User: The target is a bacterial DUF3024 domain-containing protein: MTDRSTPFCGAGLFMGQRDRILEGLETLCQAHDVVVEKRGRGYSLLSRRTGAPVARLRPTDDPEKVQVLWWNGERWKDPGPFGRLTMPVDQAVEYIASEPAFWIHV

The starting nanobody, numbered sequentially along its chain, is: QLQLVESGGGLVQAGGSMRLSCAASGSISGPMMGWHRQAPGKQRELVAAIVARVPIYDDSVKGRFTISRDNTKNTVYLQMNSLKVEDTAVYYCARKDNPRAEQAYWGQGTQVTVSS

This is the structural model for those sequences.
């Protein structure tokens, strides 16, 4: 039995419900060597190879938008003076994919 | 050393428009770029940012303000329409090279005063 409720990719639906964040993350899983871990209200992206944190997406009151967080070595953090980094899910995925700072330990 | 120079501020009547510019001494295509404001006696607050080509707005300015940039001129703009007295503040251009960078860079600020 190899069920893993933590690391997974490709699951945009959960028990017949749409999960907009998971749908957006499928692109990263297919293009990069990462897995998704559901924790609390959000999803953490981890390197499949190393387990290293890449990014975290938390839901917002707008189902089309997410808060983007990153790992500072100890905690998931917002990016300094720009406050909460909130953007549409698909654009958050593109940002994570294209910003080298997310991938420094992958 | 990187510099950010704001311009375009001044006095404007409520309901009016104003455009702020932030000229950077280096490329602005990769970094996070944004505008903050600080009214007297208040903390500096984010107004708008561009991150990975995505504009982000504080709820108080959505639909009235537009952030944009011209990468060939290394300039970020804030178009402010339907100005309110509550928008009166010093507006600061800000840059952070990436979310992991320890330091943000700030301009000197430009005063925007909205009179009723």
């Amino acid at each position: 039995m190899t069920d893993r409720s933590t690391p997974f990719c490709g699951a945009g639906l959960f028990m017949g419900q749409r999960d907009r964040i998971l749908e957006g993350l499928e692109t990263l899983c297919q293009a990069h060597d990462v897995v998704v871990e559901k924790r609390g209200r959000g999803y953490s992206l981890l390197s499949r190879r190393t387990g290293a944190p890449v990014a975290r997406l938390r839901p917002t009151d707008d189902p089309e938008k997410v808060q983007v967080l990153w790992w500072n070595g100890e905690r998931w953090k917002d990016p300094g003076p720009f406050g909460r980094l909130t953007m549409p899910v698909d654009q958050a995925v593109e940002y994570i994919a294209s910003e080298p700072a997310f991938w420094i330990h992958v | 050393q990187l510099q950010l120079v704001e311009s375009g501020g001044g006095l404007v009547q409520a309901g009016g428009s104003m455009r702020l510019s932030c000229a950077a001494s280096g490329s602005i295509s990769g970094p996070m770029m944004g505008w903050h404001r600080q009214a007297p006696g208040k903390q500096r607050e984010l107004v708008a940012a561009i991150v990975a080509r995505v504009p982000i707005y504080d709820d108080s300015v959505k639909g009235r303000f537009t952030i944009s940039r011209d990468n060939t001129k290394n300039t970020v703009y804030l178009q402010m329409n339907s100005l309110k007295v509550e928008d009166t503040a010093v507006y600061y251009c800000a840059r952070k090279d990436n979310p992991r960078a320890e330091q943000a860079y700030w301009g000197q600020g430009t005063q925007v005063t909205v009179s009723s």

Expert: Every structure and outcome here is a computed prediction, not a laboratory measurement.

User: How does N98M + P99I fare in the first round?

Expert: In the binder's CDR3 loop, Asn98 touches target Ala101, while Pro99 meets target Trp70 and Glu99, its backbone hydrogen-bonding to Trp70. The pair ranks far worse, so the start remains the incumbent. No reliable pose emerges to explain why.

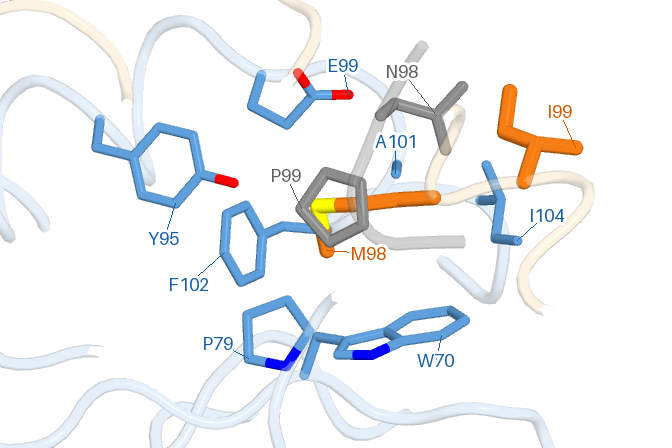
N98M + P99I near target Trp70 and Ala101, with old side chains gray, new ones orange and target residues blue. Throughout, dashed lines are the polar contacts of just the one model drawn; the text follows the consensus of the predictions, so the two can differ.

User: What about I56Q?

Expert: Ile56 in CDR2 rests against target Leu85. The mutation is predicted to boost binding and is carried forward. Gln56 keeps that contact and adds hydrogen bonds to target Thr86, including its backbone, so the amide probably satisfies polar groups that isoleucine cannot.

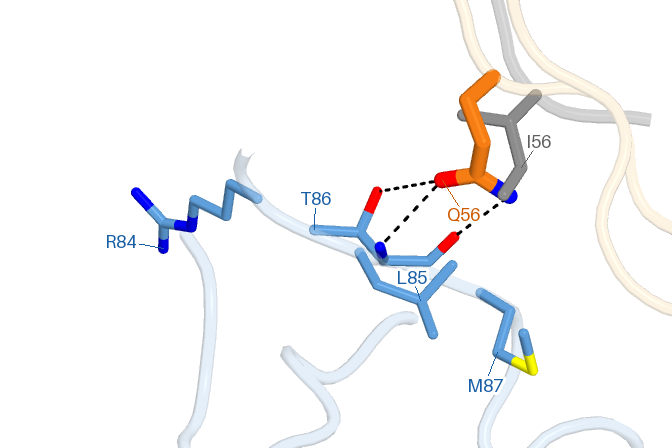
I56Q beside target Leu85 and Thr86.

User: And M32V + R95F?

Expert: Met32 in CDR1 lies against target Pro79 and Phe82, while CDR3's Arg95 only grazes Phe82. This scores far below the incumbent. Val32 loses Pro79, binder Phe95 finds no steady partner, and binder Lys96 and Asn98 lose contacts. Shorter reach or a disturbed CDR3 could be responsible.

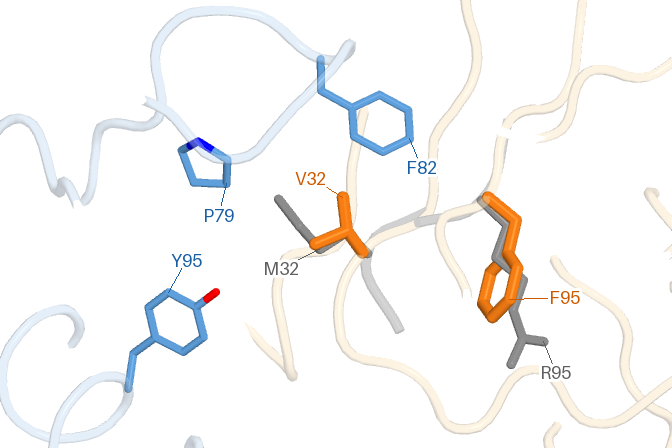
M32V + R95F near target Pro79 and Phe82.

User: What does A52S + P99I do?

Expert: Ala52 in CDR2 touches target Tyr95, and binder Pro99 now meets target Trp70, Glu99 and Ala101. The ranking is about level, so the incumbent stays. Ser52 keeps Tyr95, and Ile99 contacts target Trp70 and Phe102. That tolerance casts suspicion on N98M in the first round, though the backgrounds differ.

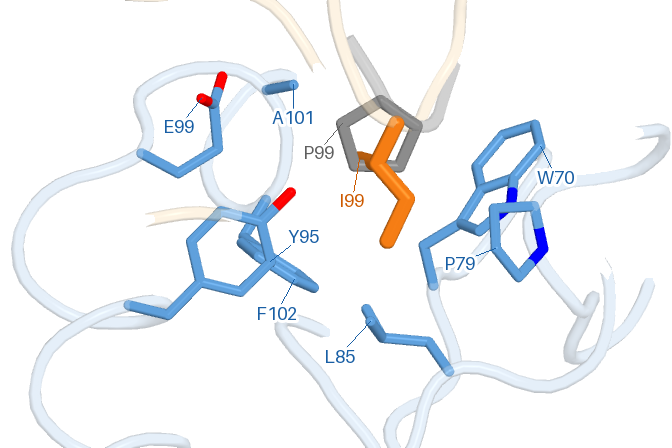
P99I beside target Trp70 and Phe102.

User: How about K96E?

Expert: Lys96 in CDR3 touches target Gly80 and Phe82 and hydrogen-bonds to the Gly80 backbone. Reversing its charge is predicted to destabilize the complex. Glu96 retains only Phe82, plausibly because a carboxylate cannot donate a hydrogen bond to a backbone carbonyl.

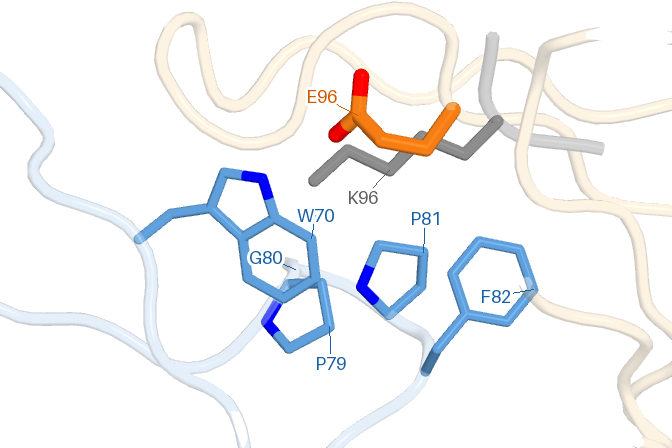
K96E near target Gly80 and Phe82.

User: What happens with N98S + A104D?

Expert: In CDR3, Asn98 contacts target Ala101 and Ala104 contacts target Pro81. The variant ranks worse. Ser98 merely brushes target Glu99, Asp104 stays on Pro81, and binder Lys96 loses its hydrogen bond. The lost contacts or a charge beside nonpolar proline may be the cost.

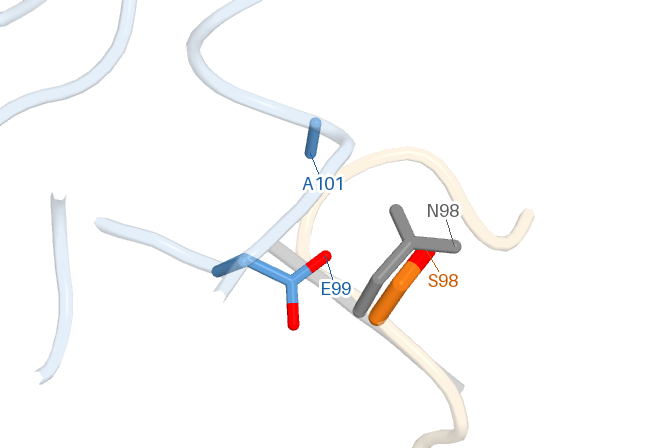
N98S near target Glu99 and Ala101.

User: And N98P + R100F?

Expert: Binder Asn98 and Arg100 both touch target Ala101. Arg100 also meets target Ile104 and hydrogen-bonds to His105 and the Trp71 backbone. Together the mutations are predicted to diminish binding. Pro98 has no lasting contact, while Phe100 settles among target Trp70, Pro79, Tyr95, Ala101 and Phe102 in a shifted pose. That hydrophobic patch should suit a ring, but perhaps not enough to offset losing arginine's bonds or stiffening the loop.

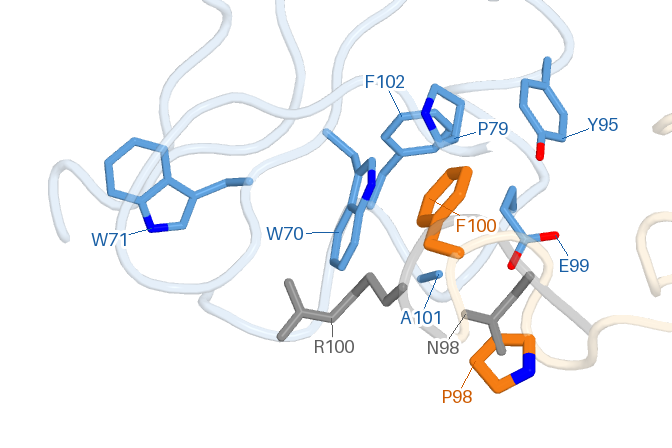
N98P + R100F near target Trp70, Tyr95 and Phe102.

User: How does G34Q + R100H compare?

Expert: Gly34 in CDR1 skims target Phe82, and binder Arg100 bonds to target Trp71 and His105. The design scores below the incumbent. The pose moves, Gln34 makes no consistent contact, and His100 reaches only target Trp70. Crowding at 34 and reduced reach at 100 are both plausible causes.

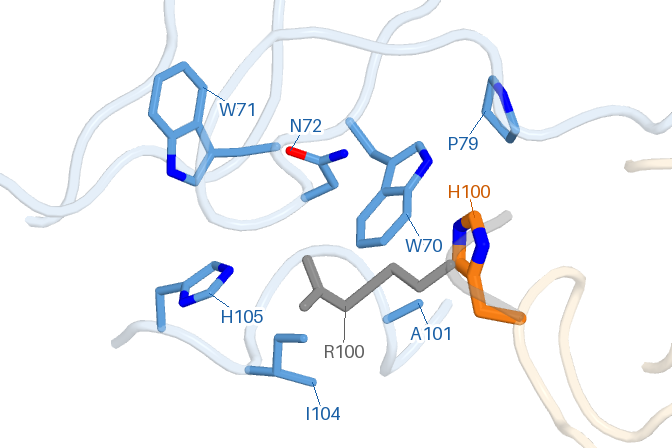
R100H near target Trp70, Trp71 and His105.

User: What about V54I + N98D?

Expert: Val54 in CDR2 sits against target Met87 and Gln91, and binder Asn98 against target Ala101. The pair is predicted to destabilize the complex greatly. Ile54 keeps only Gln91, and neither Asp98 nor binder Arg100 holds Ala101. Target Glu99 might repel the aspartate, but neither mutation is tested alone.

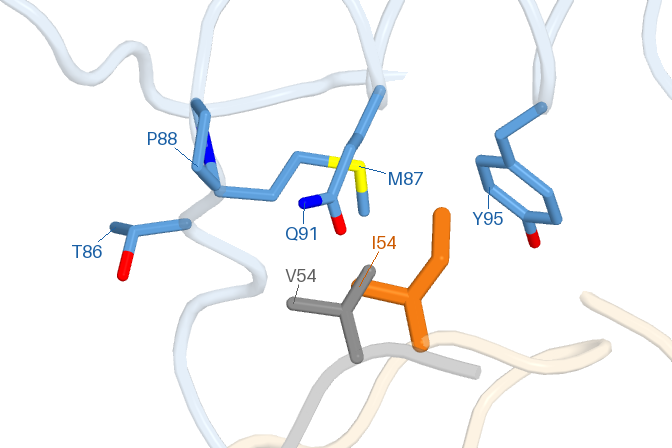
V54I beside target Met87 and Gln91.

User: And P99G?

Expert: Binder Pro99 leans on target Trp70, Glu99 and Ala101. Glycine ranks worse. It hardly reaches those residues and the pose changes, suggesting that the position needs bulk or a less flexible backbone.

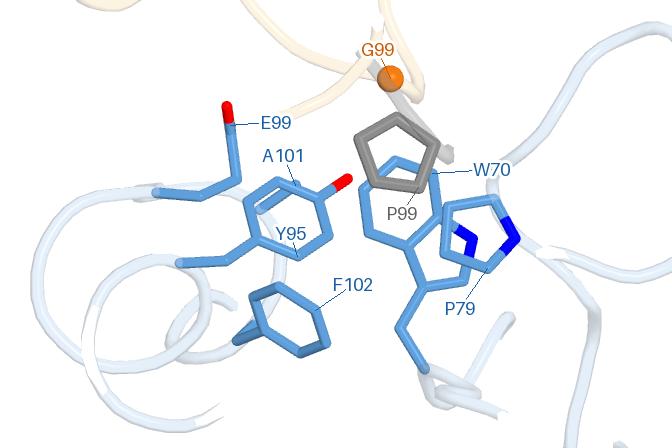
P99G near target Trp70, Glu99 and Ala101.

User: How does V51I fare?

Expert: Val51 in CDR2 contacts target Leu85 and Tyr95. Isoleucine scores below it. The partners are unchanged, so the contacts don't explain the result.

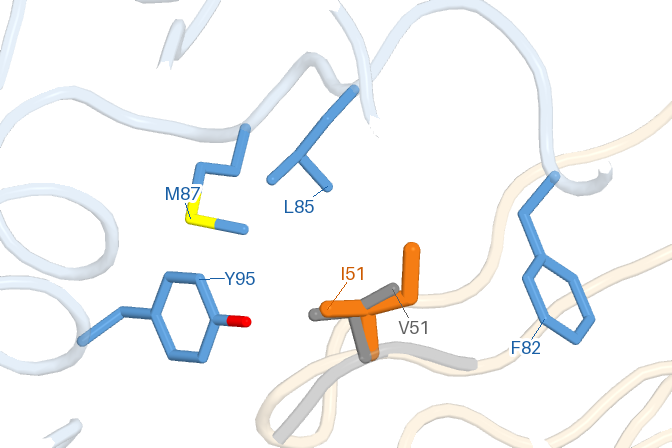
V51I beside target Leu85 and Tyr95.

User: What does Y57A + P99F do?

Expert: Tyr57 in CDR2 has no steady partner, while binder Pro99 meets target Trp70, Glu99 and Ala101. The pair scores above the incumbent and replaces it. Ala57 only grazes target Phe82, but Phe99 nestles among target Trp70, Pro79, Tyr95, Ala101 and Phe102. The pose shifts: binder Met32 and His36 lose contacts, while binder Leu46 and Ala49 gain target Pro81. Filling the hydrophobic patch while keeping Arg100 may be the advantage, though this round cannot divide the credit.

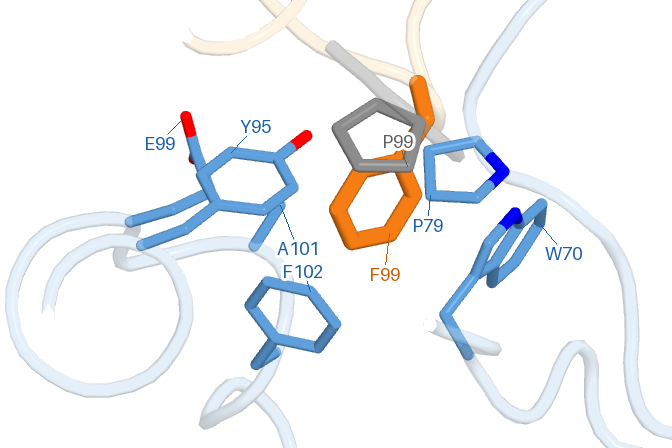
P99F among target Trp70, Pro79, Tyr95 and Phe102.

User: And F99P?

Expert: Binder Phe99 occupies that patch. Restoring proline, with Ala57 retained, ranks far worse. Pro99 touches target Trp70, Glu99 and Phe102 but misses Pro79, Tyr95 and Ala101, and binder Met32 and His36 regain their contacts. This isolates the ring as the likely source of the previous gain.

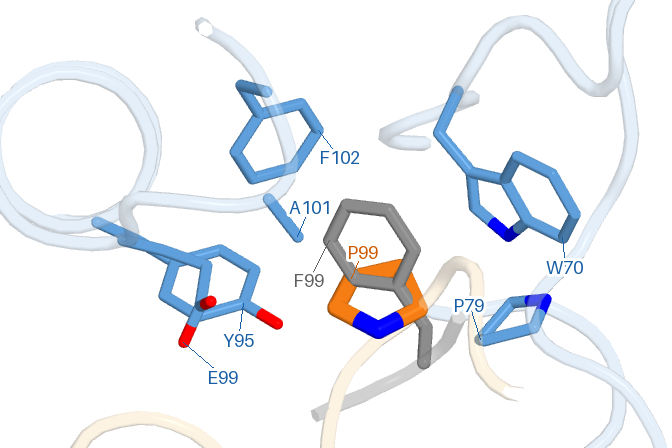
F99P near target Trp70, Glu99 and Phe102.

User: What about Q56L + R100L?

Expert: Binder Gln56 now touches target Phe82 and bonds to the Arg84 backbone, while binder Arg100 bonds to the backbones of target Trp71 and Ala101. The pair is predicted to diminish binding sharply. In an altered pose, Leu56 meets target Leu85 and Met87, and Leu100 meets target Trp70, Ala101 and Phe102. Leucine side chains cannot hydrogen-bond, which may explain the loss.

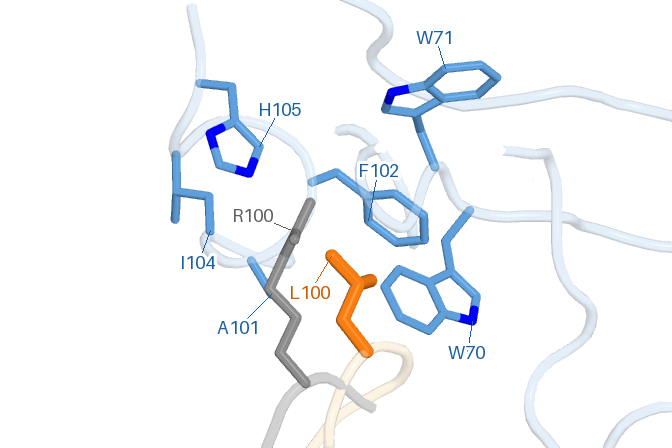
R100L near target Trp70, Trp71 and Ala101.

User: How does R53T + F99Y compare?

Expert: Arg53 in CDR2 forms a salt bridge with target Glu94, and binder Phe99 fills the hydrophobic patch. The result ranks worse. Thr53 hydrogen-bonds to target Gln91 instead, and Tyr99 keeps only target Trp70 and Pro79. The missing bridge or a hydroxyl in nonpolar surroundings could be responsible.

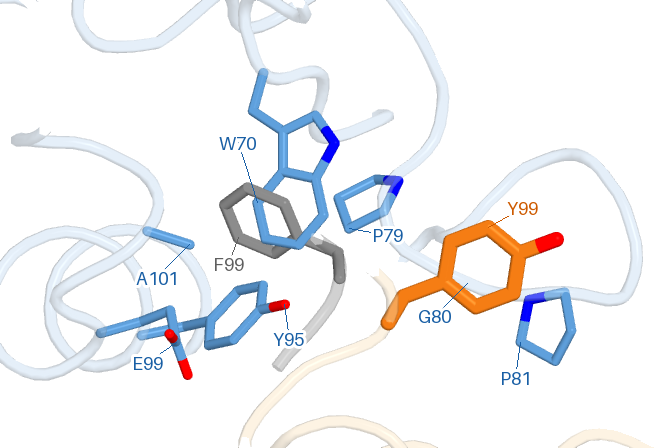
F99Y beside target Trp70 and Pro79.

User: And A52Y + R100Y?

Expert: Binder Ala52 touches target Tyr95, while binder Arg100 engages target Trp70, Trp71, Ala101 and Ile104. The design scores about even with the incumbent, which stays. Tyr52 adds target Gln91 and a hydrogen bond to Glu94, while Tyr100 retains only Trp70 and Ile104. Gains and losses may cancel.

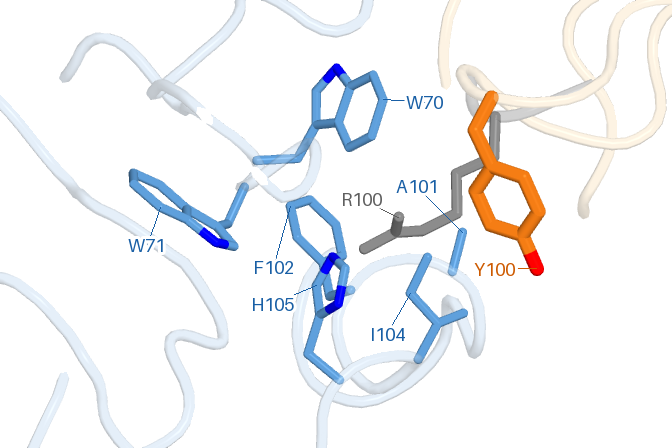
R100Y near target Trp70 and Ile104.

User: What happens with V54Y?

Expert: Binder Val54 now rests on target Leu85 and Met87. Tyrosine is predicted to destabilize the complex. It hydrogen-bonds to target Lys65 and touches Thr86, Met87 and Pro88, but leaves Leu85. A compact fit seems to matter more than added reach.

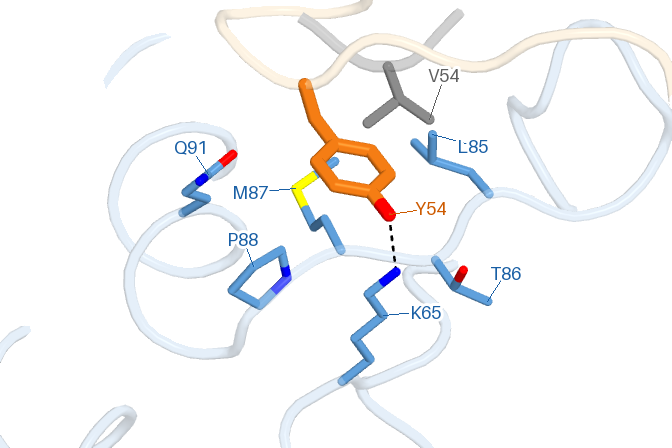
V54Y near target Lys65, Leu85 and Met87.

User: How about P31A + D97E?

Expert: Pro31 in CDR1 has no consistent contact, and Asp97 in CDR3 just brushes target Glu99. The pair is predicted to stabilize the complex and becomes the incumbent. Neither new residue steadily touches the target, though binder Ala49 gains target Phe82 and binder Arg53 gains target Gln91. The effect may be indirect, through loop shape.

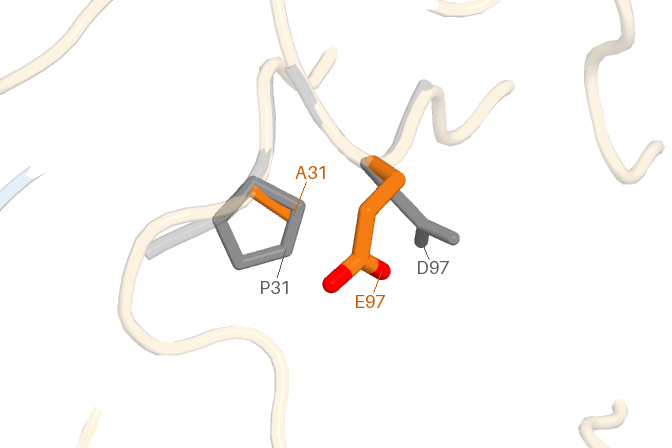
P31A + D97E, with no target residue close enough to draw.

User: Which design is best overall?

Expert: It carries P31A + I56Q + Y57A + D97E + P99F, ranks far better than the start and has a confidently predicted interface: QLQLVESGGGLVQAGGSMRLSCAASGSISGAMMGWHRQAPGKQRELVAAIVARVPQADDSVKGRFTISRDNTKNTVYLQMNSLKVEDTAVYYCARKENFRAEQAYWGQGTQVTVSS

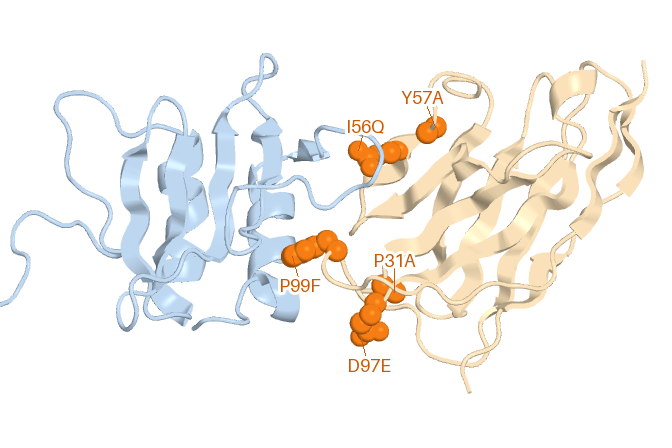
The final complex, with the target pale blue, the binder pale orange and side chains that differ from the start as orange spheres.

User: What does this target want from a binder?

Expert: The predictions most clearly favor phenylalanine at binder position 99, in the patch formed by target Trp70, Pro79, Tyr95, Ala101 and Phe102. Beside it they favor Asn98 and an Arg100 that bonds to the target backbone, although both are only changed in pairs.

In CDR2, they favor valines at 51 and 54 against target Leu85, a hydrogen-bonding glutamine at 56, and probably Arg53 opposite target Glu94. Binder Leu46 and Ala49 cover target Pro81 and Phe82, while position 52 appears tolerant.

They disfavor glycine or proline at 99, larger side chains at 51 or 54, leucines at 56 and 100 together and, in the earlier pose, glutamate at 96.